An arginine on one of the target's helices stands at the end of the binding site, offering a positive charge, hydrogen bonds and a long side chain to lean against. Beside it runs a strand with which another protein can pair. The target is an IclR family transcriptional regulator C-terminal domain-containing protein from Haloarculaceae, and the binder is a 63-residue minibinder.

Target sequence: MYIYQTRTERAVQTDSHIGTTVDLHATAVGKAYLAHLADDRRAALLDDLDLAELTDSTHTDREELEAELASIREQGFAFNDEERFVGMRAVGAPVLGPDDEVLAAISVSGPTTRMEGERYREEIPEQVTQTARIIGIRATYS

Starting binder: MPRDDFYYISVLLSEDEKTFTFRRGETDEELERFLDRQEERIWEAIRKKGSIDELIKLVEEEE

Co-folded model of the target and the binder:
Amino acid sequence: MYIYQTRTERAVQTDSHIGTTVDLHATAVGKAYLAHLADDRRAALLDDLDLAELTDSTHTDREELEAELASIREQGFAFNDEERFVGMRAVGAPVLGPDDEVLAAISVSGPTTRMEGERYREEIPEQVTQTARIIGIRATYS
Amino acid sequence: MPRDDFYYISVLLSEDEKTFTFRRGETDEELERFLDRQEERIWEAIRKKGSIDELIKLVEEEE
Repeated sequence: MYIYQTRTERAVQTDSHIGTTVDLHATAVGKAYLAHLADDRRAALLDDLDLAELTDSTHTDREELEAELASIREQGFAFNDEERFVGMRAVGAPVLGPDDEVLAAISVSGPTTRMEGERYREEIPEQVTQTARIIGIRATYS
Repeated sequence: MPRDDFYYISVLLSEDEKTFTFRRGETDEELERFLDRQEERIWEAIRKKGSIDELIKLVEEEE
């Protein structure tokens, strides 16, 4: 009886992006990943990316994107301000291993009404960055 | 795209450069609990040099 409630409540919606690089420039998870790749790997990926305009907010100029990636490296996390979907924001952070090798990236996204002010600018970035750091330590030393 | 009040969590693994997205959390507290629960599955997949498909299996075998 309660099994249906449990299965419904635990239903996971998955969105497995087939191994294309099309959305790396327009997602917080993608930008956090790109920003922390080794320089030659990042350049190779950017050479292959079509910087498609998904919204009016999407970065479609490679020089502008690379400047944003440099800022992301400096601060340690990425913002996404409606760059993939209007009305959606995200914060992403890299999962780093030994010698700052990027092992993964994670992000949190949600509607702009839930991600504004200090929630968007400070609280979620801290949570996401802290979680990413813990994952990197555990993946390396467990 | 759907405009619910949910938070979503995305994970990109360097092994195959693919992304998996969870639809989670209607409250800030649910988001925090979800991040705590999923971190183990994520670092386990990374440690095993797993693909996104392997992470999905770990999440679906939840317990």

Every structure and outcome here is computed, and none has been confirmed by experiment.

That arginine is the target's Arg114. The binder sets Tyr7 against it, pairs its first strand with the target's Ala105 to Ser109, and lays its first helix across Val108 and Ile135. All mutations are in the binder.

We begin with F20N, E39T and R47K. Phe20 grazes the target's Val12 and Thr14, while on the first helix Glu39 rests against Ile134 and Ile135 and Arg47 hydrogen-bonds to Ser142. Does this step improve, impair or maintain binding?

Prediction: It likely maintains binding, and we keep the starting design. Asn20 brushes the target's His17, Thr39 retains Ile135, and Lys47 bonds to the backbone of Ser142. These positions seem to tolerate some variation.

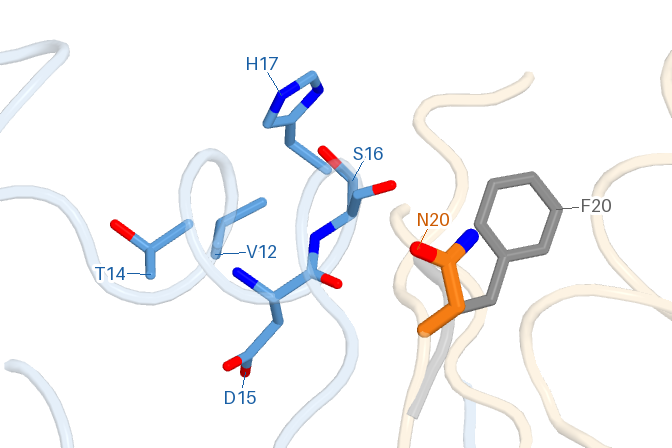
F20N near the target's Val12, Thr14 and His17, with the old side chain gray, the new one orange and target residues blue. These views use one predicted model apiece and draw its polar contacts as dashes; the text follows the consensus of the predictions, so the two can differ.

Loop residue Asp4 skims the target's Pro111, Ile9 on the first strand lies against Val108, and Glu63 has no steady partner. Is the interaction likely to be reinforced by D4S, I9M and E63Q?

Prediction: Yes, likely reinforced, and all three are carried forward. Met9 now meets the target's Ile106, while Ser4 and Gln63 add little. The binder resettles, bringing Pro2 to the target's Phe85 and bonding Tyr7 to the backbone of Arg114. Flexible methionine may fit the strand's hydrophobic face better, though no mutation is isolated.

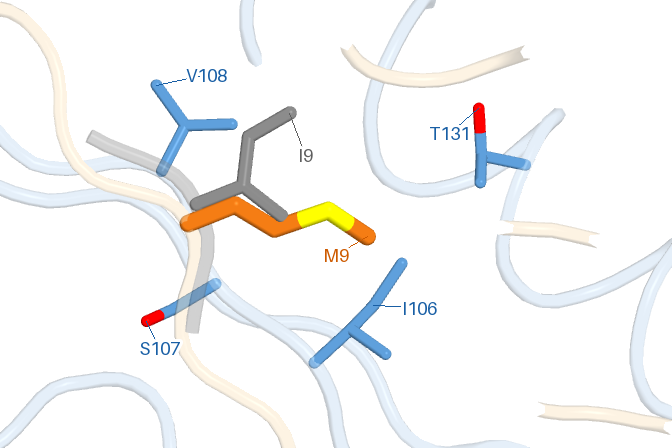
I9M with the target's Ile106, Val108 and Thr131.

Phe6 lightly touches the target's Ser109 to Pro111, strand residue Val11 sits against Ile106, and helix residue Ile42 against Ile135. Where does the F6Y, V11T, I42V variant land relative to the best design so far?

Prediction: Far below it. Tyr6 stays peripheral and Val42 keeps its partner, but Thr11 only brushes the target's Ile106, and the binder's Ser14 loses Tyr33. A hydroxyl probably suits this hydrophobic spot poorly, and shortening residue 42 may add to the cost.

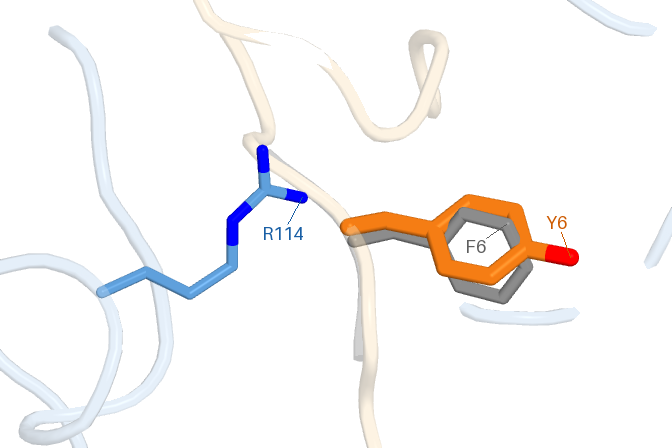
F6Y beside the target's Arg114.

Ser10 pairs backbones with the target's Ser107 and touches Val29, Val11 meets Ile106, and Glu39 meets Ile134 and Ile135. Do S10N, V11I and E39Y favour or disfavour binding?

Prediction: They strongly disfavour it. Asn10 gains hydrogen bonds to the target's Ser107 and Ser109 but gives up Val29, Ile11 keeps Ile106, and Tyr39 reaches Arg138. Yet the binder's Leu31, Leu35 and Ile46 each lose a contact, so the added bulk may displace the helix.

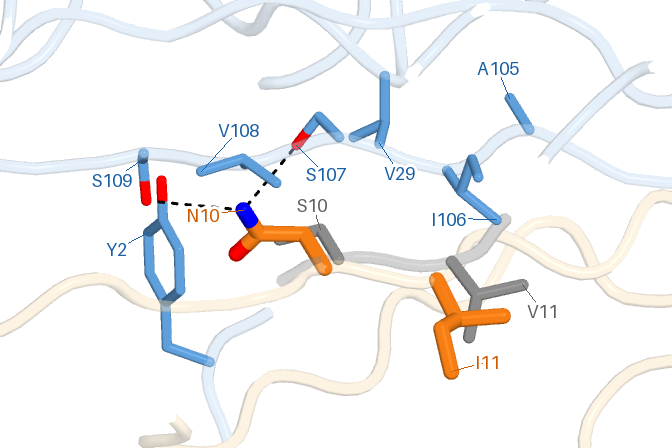
S10N and V11I with the target's Val29 and Ala105 to Ser109.

Phe20 now grazes the target's His17, Glu39 still lies against Ile134 and Ile135, and Leu55 on the second helix makes no lasting contact. Would you expect F20E, E39A and L55F to improve, impair or maintain binding?

Prediction: They likely impair it. Glu20 skims the target's Ala11 and Gln13, Ala39 keeps Ile135, and Phe55 finds no partner. The binder moves, separating its Tyr7 from Val108 and its Val11 from Ile106. The contacts do not reveal which mutation is responsible.

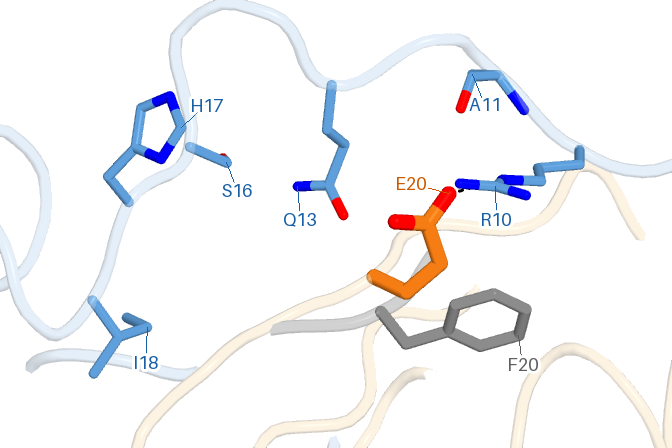
F20E near the target's Ala11, Gln13 and His17.

Ile46, late in the first helix, nestles against the target's Leu103, Ala104 and Ala139, whereas Arg37 and Gln63 have no steady partners. Are R37F, I46L and Q63N likely to reinforce the interaction?

Prediction: No, it is likely much undermined. Leu46 keeps the same neighbours and the other two remain unengaged, but the binder's Tyr7, Leu31 and Leu35 lose contacts. Leucine's different branching might tilt the helix, though Phe37 could also act indirectly.

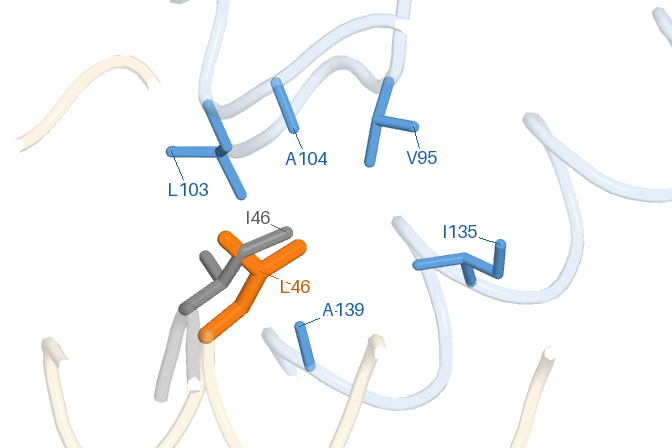
I46L among the target's Leu103, Ala104 and Ala139.

Tyr7 lies against the target's Val108, Arg114 and Met115 and bonds to the Arg114 backbone. Asp5 brushes Pro111 and Arg114, and Glu60 is unengaged. Where do D5E, Y7R and E60P place the design?

Prediction: Far below the best design so far. Arg7 loses the ring's contacts and puts a positive charge beside the target's Arg114, a plausible source of repulsion. Glu5 still only brushes that arginine, and Pro60 may disturb the binder's second helix.

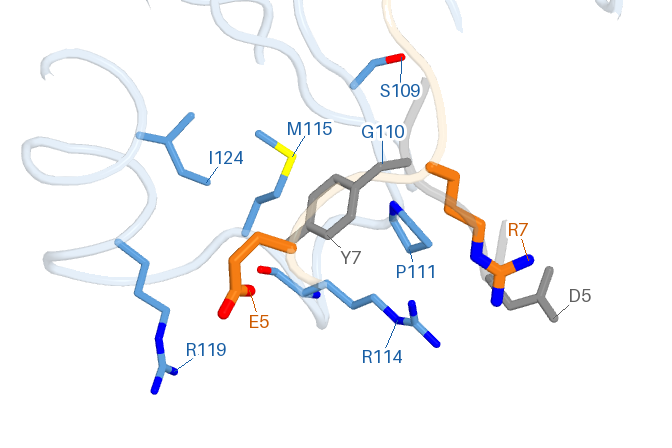
Y7R and D5E near the target's Arg114, Met115 and Arg119.

Now take three loop residues with only light contacts: Ser4 with the target's Pro111, Asp5 with Pro111 and Arg114, and Arg23 with Gln13 to Asp15. Do S4F, D5Y and R23P favour or disfavour binding?

Prediction: They heavily disfavour it. The variant cannot be placed reliably on the target, so no contacts explain the result. The aromatic rings or the rigid proline might distort the loops.

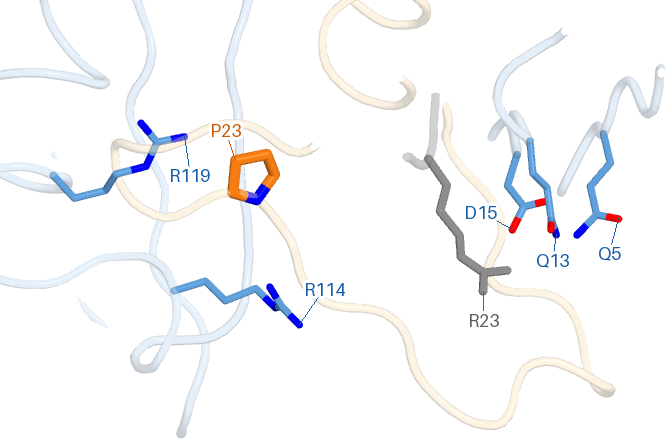
R23P, overlaid on the earlier design's position, near the target's Gln13 and Asp15.

Tyr8 pairs with the target's Ser109 and touches Met88. On the second strand, Glu17 hydrogen-bonds to Tyr33, touches Leu45 and forms a salt bridge with Arg41, while Thr19 skims His17 to Gly19 and Val29. Do Y8E, E17R and T19N improve, impair or maintain binding?

Prediction: They likely impair it severely. Glu8 keeps the backbone pairing but loses the target's Met88, and Asn19 stays marginal. Arg17 still touches Tyr33, without the hydrogen bond or salt bridge. Reversing the charge opposite the target's Arg41 is a likely cause.

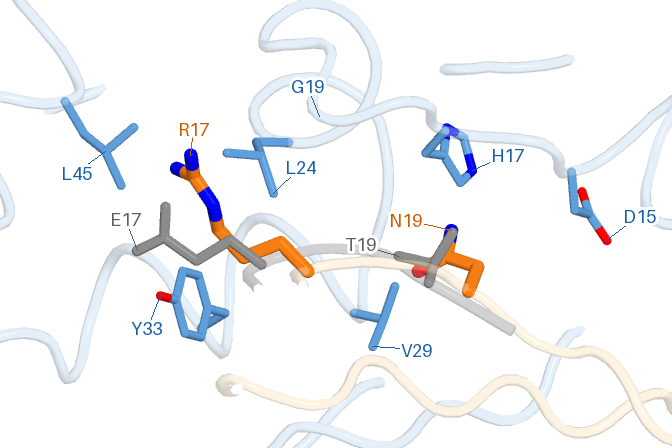
E17R and T19N with the target's His17, Val29, Tyr33 and Leu45.

Phe6 and Thr19 make the light contacts we have seen, and loop residue Phe22 makes no steady one. Is the interaction likely to be reinforced by F6Y, T19S and F22L?

Prediction: No, likely undermined. Tyr6 stays peripheral, Leu22 has no partner, and Ser19 gains a backbone hydrogen bond to the target's Ser16. However, the binder's Val11 loses Ile106 and its Glu17 loses Leu45. Perhaps the smaller side chains support the binder's own fold less well.

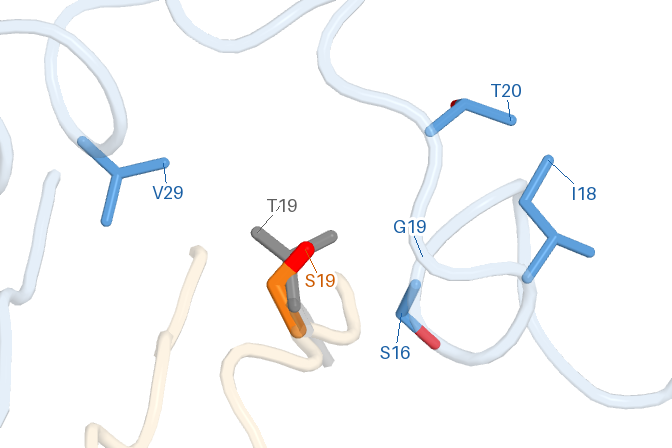
T19S near the target's Ser16, Ile18 and Val29.

Pro2 touches the target's Phe85, Tyr8 meets Met88 and Ser109, and Asp28, early in the first helix, grazes Arg114. Where does the P2N, Y8H, D28P variant land?

Prediction: Far below the best design so far. Asn2 loses the target's Phe85, His8 keeps only the backbone pairing, and Pro28 rests against Arg119. Removing a negative charge near two target arginines could be costly, as could proline's stiffness.

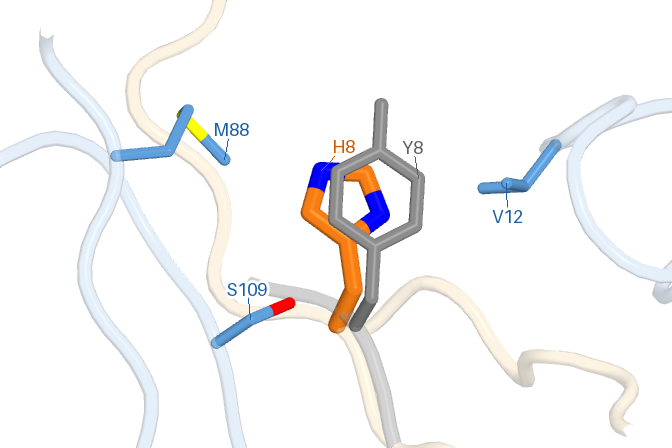
Y8H with the target's Met88 and Ser109.

We return to Tyr7, against the target's Val108, Arg114 and Met115, together with Arg23, lightly touching Gln13 to Asp15, and the unengaged Glu60. Do Y7Q, R23H and E60I favour or disfavour binding?

Prediction: They strongly disfavour it. Gln7 trades those partners for the target's Ser109 backbone and Pro111, and the binder's Leu31 leaves Val108 and Ile124. His23 grazes Arg10, and Ile60 stays clear. Neutral glutamine fares badly, as arginine did, suggesting that the ring itself matters, although neither was tried alone.

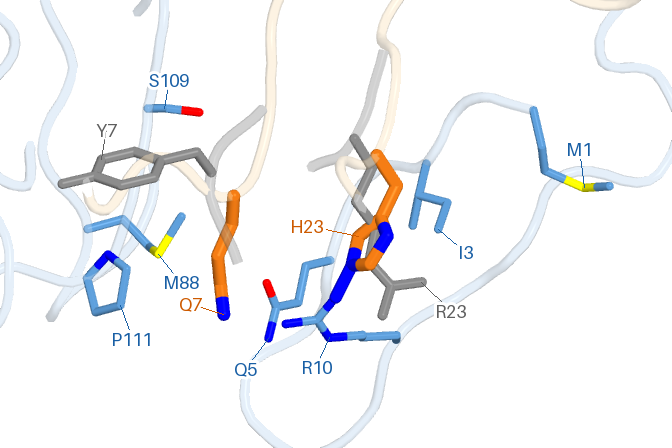
Y7Q and R23H with the target's Arg10, Ser109 and Pro111.

Consider P2N and Y8H again, at the residues touching the target's Phe85 and Met88, now with F20T, where phenylalanine grazes His17. Does this combination improve, impair or maintain binding?

Prediction: It likely maintains binding, and the best design so far stands. The Phe85 and Met88 contacts vanish again, and Thr20 brushes the target's Thr14. Those contacts therefore look dispensable, which points to D28P as the earlier liability.

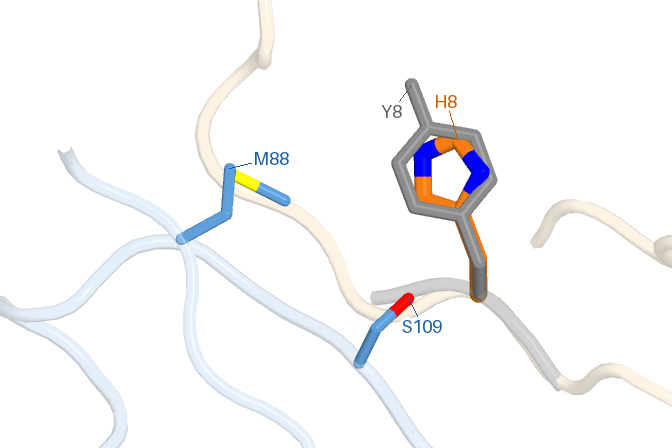
Y8H beside the target's Met88 and Ser109.

Glu26 in a loop and Gln63 at the chain's end have no steady partners, while Glu39 lies against the target's Ile134 and Ile135. Are E26R, E39A and Q63L likely to reinforce the interaction?

Prediction: Yes, likely reinforced, and all three are kept. Arg26 remains unengaged, Ala39 retains the target's Ile135, and Leu63 finds Arg10, while the binder's Pro2 leaves Phe85. The new contact may help, as may removing a charge beside isoleucines. But E39A also appeared in a poorer variant, so it cannot take the credit alone.

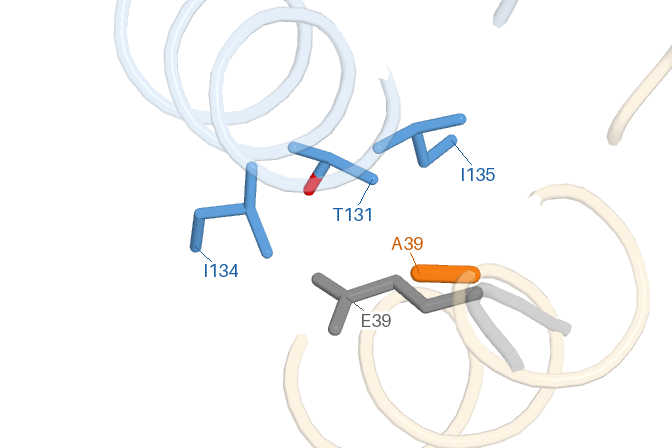
E39A with the target's Thr131, Ile134 and Ile135.

Ser4 now rests against the target's Pro111, Lys18 on the second strand meets Gly19, and Arg24 is unengaged. Where do S4I, K18H and R24E leave us relative to the best design so far?

Prediction: Far below it. Ile4 only skims the target's Pro111, His18 only skims Ser16 and His17, and Glu24 finds nothing. The binder's Glu15 engages Tyr33 and Arg41, but its Ser14 loses Tyr33 and the hydrogen bonds to Leu103. This end of the strand pairing apparently loosens.

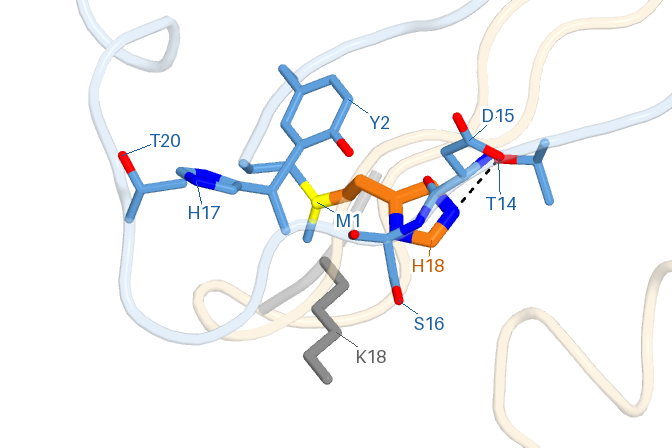
K18H near the target's Asp15, Ser16 and His17.

Met9 lies against the target's Ile106, Lys18 against Gly19, and Ile42 against Ile135. Do M9F, K18L and I42M favour or disfavour binding?

Prediction: They greatly disfavour it. Phe9 and Met42 keep their partners and Leu18 moves to the target's Tyr4, but the binder's Ser14 and Glu17 both lose Tyr33. The reshaped side chains may push the binder out of place, and both replacements of Lys18 accompany a weakened hold on Tyr33.

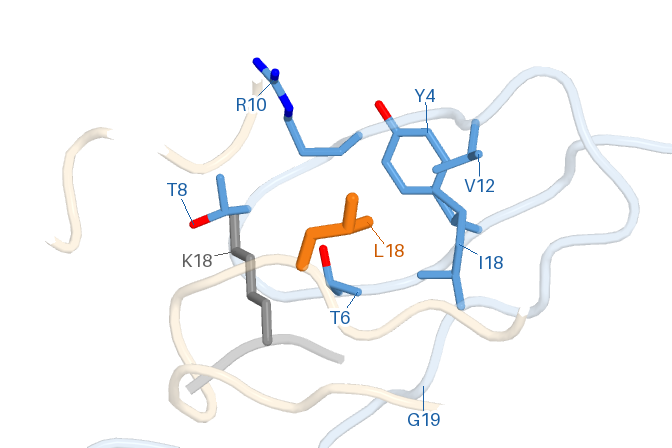
K18L near the target's Tyr4, Ile18 and Gly19.

The best design overall carries D4S, I9M, E26R, E39A and E63L relative to the start. It is predicted to bind far better, with a confidently modelled interface.

Final binder: MPRSDFYYMSVLLSEDEKTFTFRRGRTDEELERFLDRQAERIWEAIRKKGSIDELIKLVEEEL

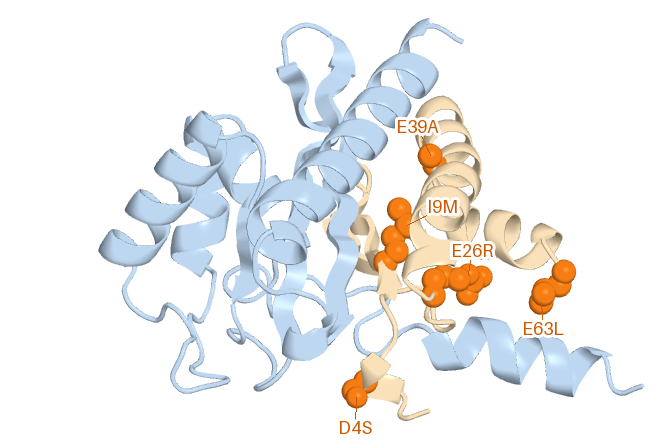
The final complex, with the target pale blue, the binder pale orange and side chains that differ from the start as orange spheres.

What, then, does this target want? The predictions favour a binder strand whose residues 8, 10, 12 and 14 pair with the target's Ser109, Ser107, Ala105 and Leu103, with methionine at 9 and valine at 11 against Ile106. At one end, they favour tyrosine at 7 and aspartate at 28 facing the target's Arg114 and Arg119. At the other, they favour glutamate at 17 for Tyr33 and Arg41. The binder's helix supplies hydrophobic cover: Leu31 and Leu35 over the target's Val108, and Ala39, Ile42, Trp43 and Ile46 over the patch formed by Leu103, Ile135 and Ala139.

Binder positions 2 and 20 and the side chain at 8 appear more forgiving. Although the mutations always came in groups, the predictions argue against positive charge at 7 or 17, proline at 28, a polar residue at 11, replacing Lys18, and extra bulk along the paired strand, even where it adds hydrogen bonds.